# Mutations in a nanobody directed at a heavy metal transport/detoxification protein

The surface covered by the nanobody centred on two loops of its target, a heavy metal transport/detoxification protein from Ectothiorhodospiraceae. One loop carried a methionine, a serine and a cysteine, and the other a glycine and a phenylalanine. Adjoining helices and strands supplied a largely polar rim with several acidic side chains.

Target sequence: METVRIRIEGMSCAHCEASVREALESLPGVERVVSVSAEDDEAAVEGRPDPAMVAQRLEELGFTGMVTDD

Starting nanobody: QVQLQESGGGLVQAGGSLRLTCALSERISDKYSLGWFRQPPGKEREFVASLNLRRGITHYTDSVKGRFTISRDNAENTLYLQMNSLKTEDTAVYYCAAGGGAAGLIEAYVEYWGQGTQVTVSS

Folding the sequences together gives this model.
């Protein structure tokens, strides 16, 4: 199972984390959401989601997200 | 807990100006955006303006662009909304808010709200 890291701008608190977690859990290719951290501006998921779909879904919620190359 | 308190509302003639002030009870993390929402009579609350603390970027709803200016005094934990060229449609209860969002403050991610201050613009 591959872990994918996502850089996310605009998360201020727990409400933002919960919204991002729910959105990522619903994306095709995401098997499990490992973490969402407003403190670190980052999320991690297991799976192989399409990076473009990740970015689009987060933008629809009002955040800026980018899958990072690790 | 951060508390937000608005002041500066009142009755003003169309074409006039008002300056709203929002006092924060303590310093807030730069992960937050600060902003203003308003609720016109009989309508849902709507976004007016926001200031992203980390990036210093401002956003305005189209209907106020060029007339309203959001600003902050870091030393005093104070947010301002300068409202010029006021129109009757600007009549609303104005709320100070703090919360999340990358492209502006998003109502669903507001963590702290003020009590609201009434702005009434007469013709």

Residues were numbered sequentially along each chain, without an antibody numbering scheme. The nanobody's CDR3 lay across target loops Gly10–Cys13 and Gly62–Phe63, CDR1 reached target Ser12, Ala38 and Glu39, and CDR2 faced target Glu9 and Asp41. All structures and effects on binding came from computation, and none was measured. Each variant was built on and compared with the current lead, initially the starting nanobody. All mutations were in the nanobody.

## Variant 1: p.Gly100Thr

Threonine replaced Gly100 of CDR3, whose backbone hydrogen-bonded to target Ser12. Predicted affinity was lower, and the mutation was dropped. The variant could not be placed reliably on the target, so its contacts were unknown. A branched side chain may have lacked room where the two chains ran close together.

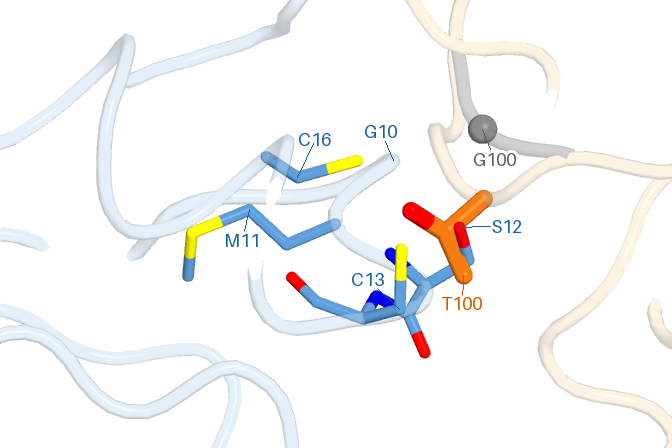
The p.Gly100Thr variant is laid onto the earlier pose, with the old residue gray, the new side chain orange and target Gly10–Cys13 and Cys16 blue. The close-ups each come from a single predicted structure, whose polar contacts are dashed; the text follows the consensus of the predictions, so the two can differ.

## Variant 2: p.Tyr32Ser, p.Ala102His and p.Glu111Met

Tyr32 in CDR1 had rested against target Ser12. In CDR3, Ala102 had shared a backbone hydrogen bond with target Gly62 and touched Phe63, while Glu111 lay against target Cys13. The combination was predicted to impair binding and was not kept. No dependable complex emerged. Lost aromatic packing at position 32 was one possible cause, but the three effects could not be separated.

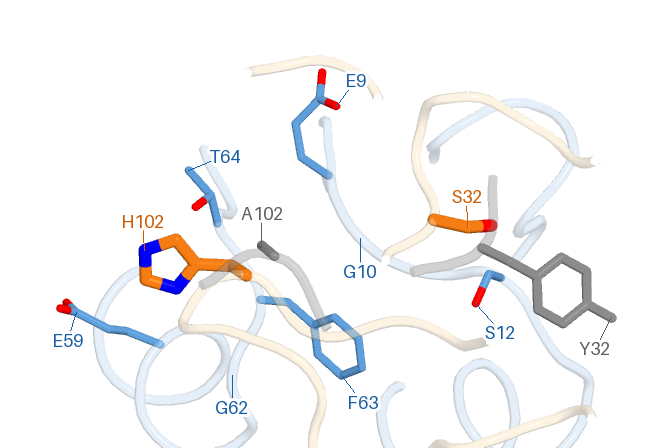
The mutations p.Ala102His and p.Tyr32Ser are shown with target residues including Ser12, Gly62 and Phe63.

## Variant 3: p.Ala103His

Ala103 in CDR3 had only grazed target Gly62. With histidine there, predicted affinity was higher, and this variant became the current lead. His103 hydrogen-bonded to target Glu59 and Thr64 and also leaned on Glu59. The imidazole probably helped by reaching polar partners with which a methyl group could not bond.

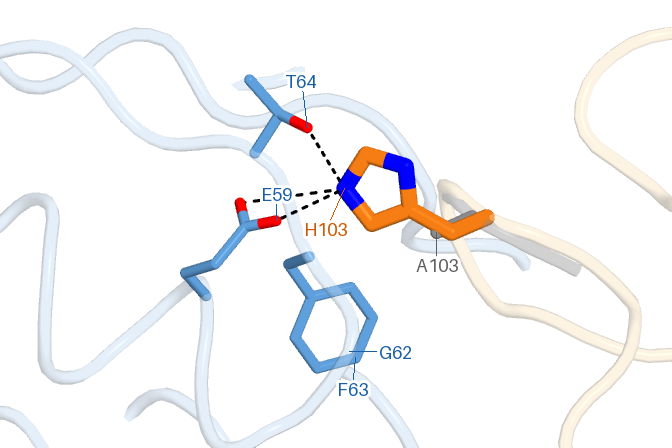
The p.Ala103His site appears beside target Glu59, Gly62, Phe63 and Thr64.

## Variant 4: p.Lys31Ile, p.Tyr32Thr and p.Gly100Asn

Lys31 in CDR1 had contacted target Ala38 and Glu39, hydrogen-bonded to the Glu39 backbone and formed a salt bridge with Asp41. Nanobody Tyr32 and Gly100 had both engaged target Ser12. Together the mutations were expected to hurt binding greatly, and they were discarded. The binding geometry was unresolved. Isoleucine could not reproduce the lysine's polar interactions, and asparagine may have crowded position 100.

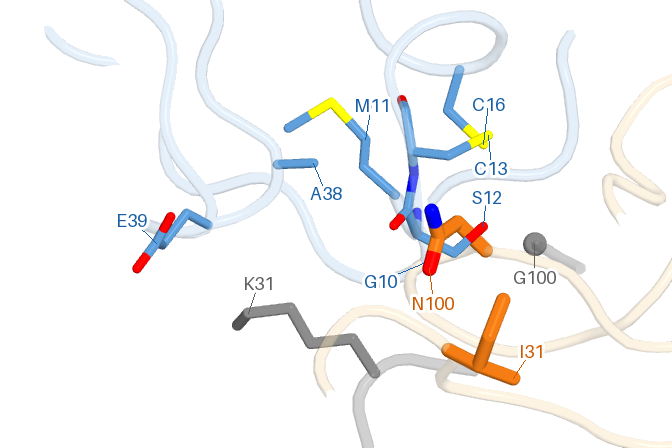
An overlay on the earlier pose shows p.Lys31Ile and p.Gly100Asn with target Gly10–Cys13, Ala38 and Glu39.

## Variant 5: p.Lys31Arg and p.Tyr109Phe

Lys31 had engaged target Ala38, Glu39 and Asp41. Tyr109 in CDR3 had nestled against target Cys16, Ser19, Leu61 and Phe63, with a hydrogen bond to the Leu61 backbone. The pair was predicted to improve binding, and both joined His103 in the current lead.

Arg31 hydrogen-bonded to the backbone of target Ser12 and touched Ala38, without the salt bridge. Phe109 stayed against target Cys16, Ser19 and Phe63 but gave up Leu61. The gain may have reflected arginine's longer reach, a less polar ring on a partly hydrophobic patch, or both.

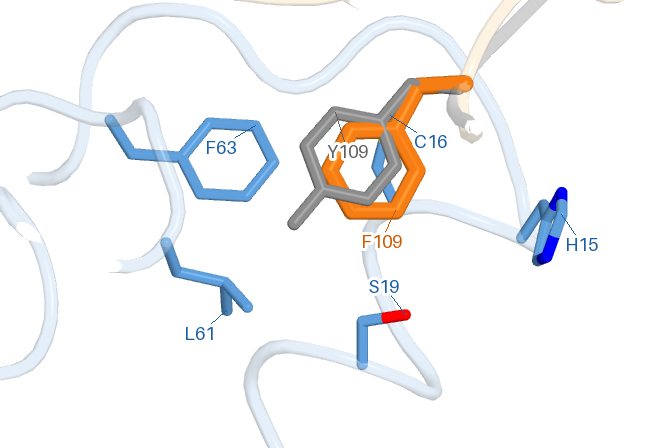
The p.Tyr109Phe site is shown among target His15, Cys16, Ser19, Leu61 and Phe63.

## Variant 6: p.Arg55Tyr

Arg55 in CDR2 had formed a salt bridge with target Glu9. Tyrosine left predicted affinity essentially unchanged, so the current lead kept arginine. Tyr55 hydrogen-bonded to the same glutamate, suggesting that a neutral donor could serve about as well as a positive charge.

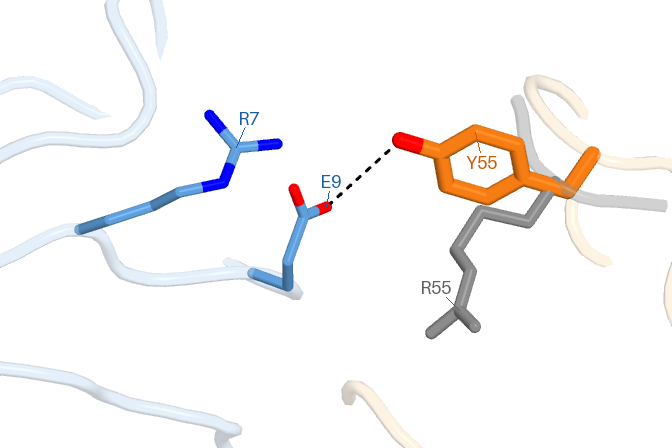
The p.Arg55Tyr mutation is drawn with target Arg7 and Glu9.

## Variant 7: p.His103Arg and p.Ile106Thr

Within CDR3, His103 had bonded to target Glu59 and Thr64, and Ile106 had covered target Gly62. Predicted affinity was much lower, and neither mutation was retained. Modelling gave no trustworthy arrangement of the partners. The smaller, polar threonine may have covered the glycine poorly, or arginine may not have matched the histidine's bonding geometry.

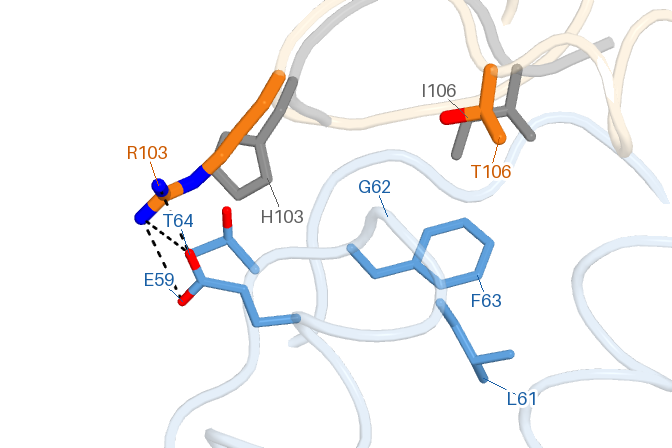
The mutations p.His103Arg and p.Ile106Thr appear with target Glu59 and Leu61–Thr64.

## Variant 8: p.Gly100Phe, p.Ala102Glu and p.Phe109Ile

Gly100 had bonded to target Ser12, Ala102 had met target Gly62, Phe63 and Thr64, and Phe109 had lain against target Cys16, Ser19 and Phe63. These CDR3 changes were predicted to impair binding severely and were rejected. New contacts could not be assigned. Bulk at position 100, a negative charge near the acidic rim and loss of the ring at 109 were all plausible contributors.

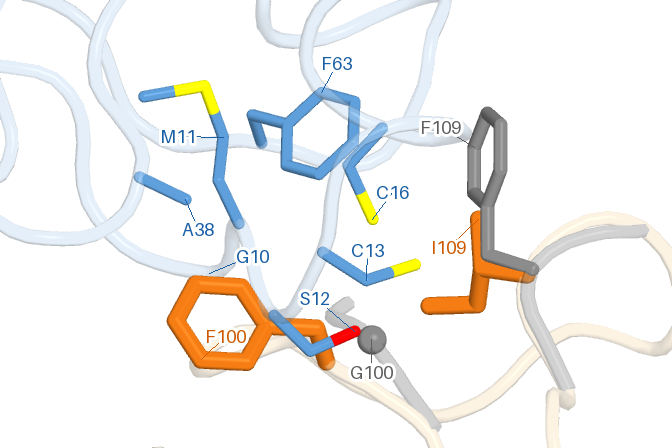
Superimposed on the earlier pose, p.Phe109Ile and p.Gly100Phe are shown with target Gly10–Cys13, Cys16 and Phe63.

## Variant 9: p.Tyr32Phe and p.Gly100Ala

Both original residues had contacted target Ser12, Tyr32 through packing and Gly100 through its backbone. The pair was expected to hurt binding, so the current lead stood. Phe32 still rested on target Ser12, whereas Ala100 lost the hydrogen bond and merely brushed target Gly10, Ser12, Cys16 and Phe63. Even a methyl group may thus have disturbed position 100, although a cost from removing the tyrosine hydroxyl was not excluded.

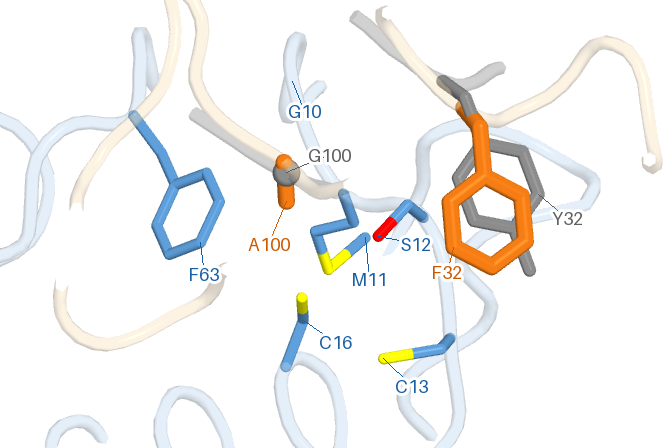
The p.Gly100Ala and p.Tyr32Phe sites are drawn with target Gly10–Cys13, Cys16 and Phe63.

## Variant 10: p.Ile106His

Histidine took the place of Ile106, which had pressed against target Gly62. Predicted affinity was far lower, and isoleucine stayed. No credible complex was obtained. Because glycine leaves the backbone exposed, this part of the target probably suited an aliphatic cover better than a polar ring.

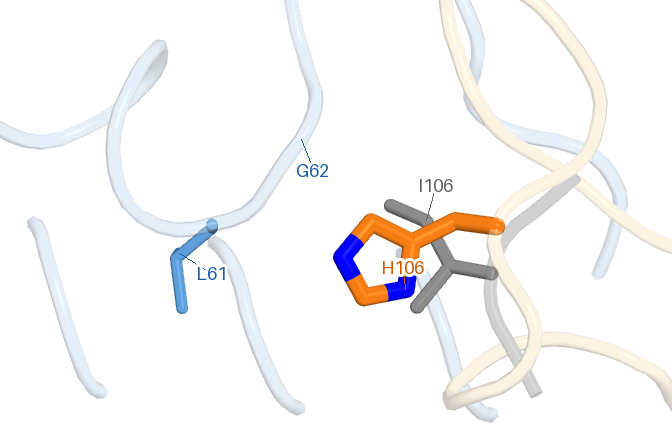
The p.Ile106His mutation is shown next to target Leu61 and Gly62.

## Variant 11: p.Gly101Tyr

Gly101 in CDR3 had made a backbone-to-backbone hydrogen bond with target Gly10. Tyrosine was predicted to impair binding strongly and was not adopted. The nanobody's placement was uncertain. The large ring may have held the backbones apart, or the loop may have needed a conformation accessible mainly to glycine.

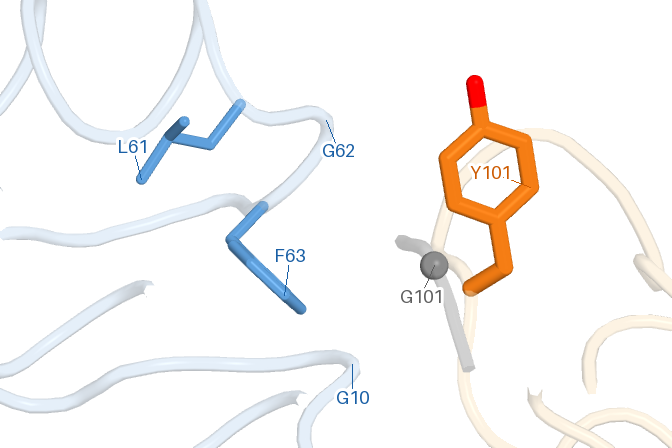
The p.Gly101Tyr site appears with target Gly10, Leu61, Gly62 and Phe63.

## Variant 12: p.Arg55Tyr, p.Ala102Phe and p.Gly104Thr

Arg55 had paired with target Glu9, and Ala102 had bonded to the backbone of target Gly62 while touching Phe63 and Thr64. Gly104 in CDR3 had no persistent target contact. Predicted affinity was much higher, and all three mutations entered the current lead.

Phe102 preserved the backbone bond and packed against target Glu9 as well as Phe63 and Thr64. Tyr55 both bonded to and leaned on target Glu9, while Thr104 found no steady partner. Elsewhere, nanobody His103 lost its contacts with target Glu59 and Thr64, and nanobody Arg54 came near the like-charged target Arg7. Broader aromatic packing may have outweighed these apparent costs. Although p.Arg55Tyr alone had been neutral, cooperation between the rings or an effect of Thr104 on loop shape remained possible.

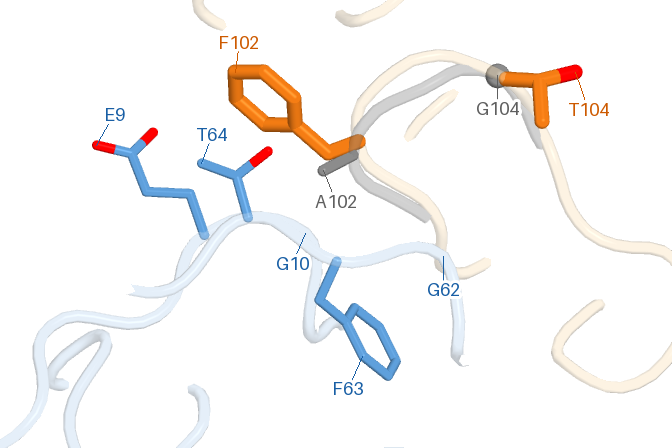
The mutations p.Ala102Phe and p.Gly104Thr are shown with target Glu9, Gly10 and Gly62–Thr64.

## Variant 13: p.Tyr32Asp, p.Phe102Pro and p.Glu111Tyr

Tyr32 and Glu111 had touched target Ser12 and Cys13, respectively, while Phe102 had engaged target Glu9 and Gly62–Thr64. The set was expected to hurt binding badly and was abandoned. No reliable structure was available to explain this. Proline lacks both an aromatic ring and an amide hydrogen, so it may have compromised packing and backbone bonding together, though its effect was not isolated.

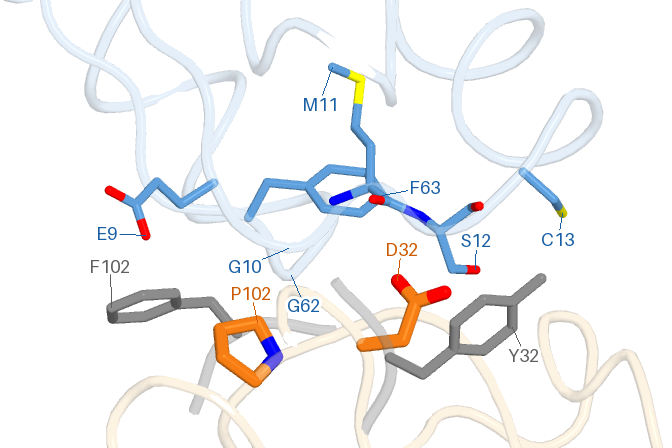
Laid onto the earlier pose, p.Phe102Pro and p.Tyr32Asp appear with target Glu9–Cys13, Gly62 and Phe63.

## Variant 14: p.Ala108Ile

Ala108 in CDR3 had made only glancing contact with target His15. Isoleucine was expected neither to help nor to hurt, and it was not carried forward. Its contact was equally marginal, and nanobody Arg31 ceased packing against target Ala38. Position 108 seemed too peripheral to benefit from the extra bulk.

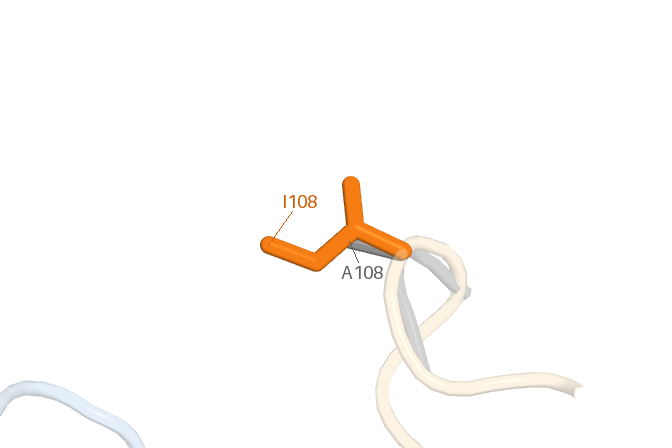
The p.Ala108Ile site is shown with no target residue near enough to be drawn.

## Variant 15: p.Arg31Asp, p.Tyr55Glu and p.Ile106Phe

Arg31 had bonded to the backbones of target Ser12 and Ala38 and rested against Ala38 and Glu39. Nanobody Tyr55 had engaged target Glu9, and Ile106 had covered target Gly62. Predicted affinity was sharply lower, leaving the current lead unchanged. The complex could not be modelled with confidence. Both new carboxylates would have faced acidic target residues, making repulsion likely, and phenylalanine may have fitted poorly at 106.

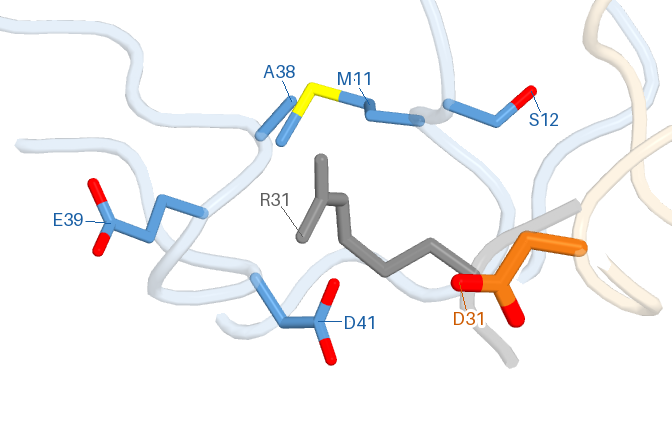
The p.Arg31Asp mutation is drawn with target Met11, Ser12, Ala38, Glu39 and Asp41.

## Variant 16: p.Arg31Lys, p.Phe102Gly and p.Phe109Tyr

Arg31, which had contacted target Ser12, Ala38 and Glu39, reverted to its starting identity, as did Phe109, which had touched target His15, Cys16, Ser19 and Phe63. Glycine replaced Phe102, which had lain against target Glu9, Phe63 and Thr64. The variant was predicted to impair binding greatly and was set aside. Its interface remained undefined. Removing the side chain at 102 probably sacrificed packing and loosened the loop, while the reversions undid a previously favorable pair.

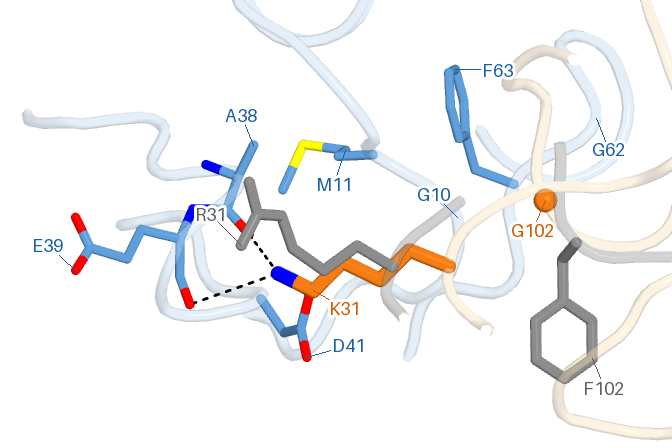
The mutations p.Arg31Lys and p.Phe102Gly appear with target residues including Ala38, Glu39, Gly62 and Phe63.

## The final design and the target's preferences

Variant 12 was the best design overall, carrying p.Lys31Arg, p.Arg55Tyr, p.Ala102Phe, p.Ala103His, p.Gly104Thr and p.Tyr109Phe. Its predicted affinity was much higher than that of the starting nanobody, and its interface was modelled with moderate confidence.

Final sequence: QVQLQESGGGLVQAGGSLRLTCALSERISDRYSLGWFRQPPGKEREFVASLNLRYGITHYTDSVKGRFTISRDNAENTLYLQMNSLKTEDTAVYYCAAGGGFHTLIEAFVEYWGQGTQVTVSS

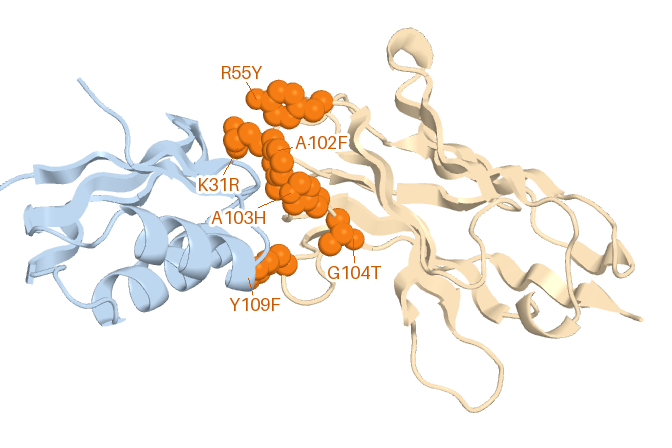
The whole final complex is shown with the target pale blue, the nanobody pale orange and the side chains that differ from the start as orange spheres.

The predictions favored a CDR3 whose backbone at positions 100, 101 and 102 bonded to target Ser12, Gly10 and Gly62, respectively, with glycine at the first two. Around these bonds they favored nonpolar packing: Phe102 and Phe109 against target Phe63, and aliphatic Ile106 over target Gly62. Both phenylalanines arrived alongside other mutations, so their individual contributions remained inferred.

At the acidic rim, the predictions favored positive or hydrogen-bond-donating side chains, with arginine at nanobody position 31 and tyrosine or arginine at 55. Nanobody Arg54 formed salt bridges with target Glu9 and Asp41 but was never varied, and nanobody Tyr32 and Glu111 were never changed alone. His103 was predicted to help when introduced, although its contacts did not persist.

The changes to avoid, according to the predictions, were side chains at nanobody positions 100 and 101 and a polar residue at 106. Combined mutations also argued, less directly, against acidic groups facing the target's carboxylates and against proline or glycine at 102.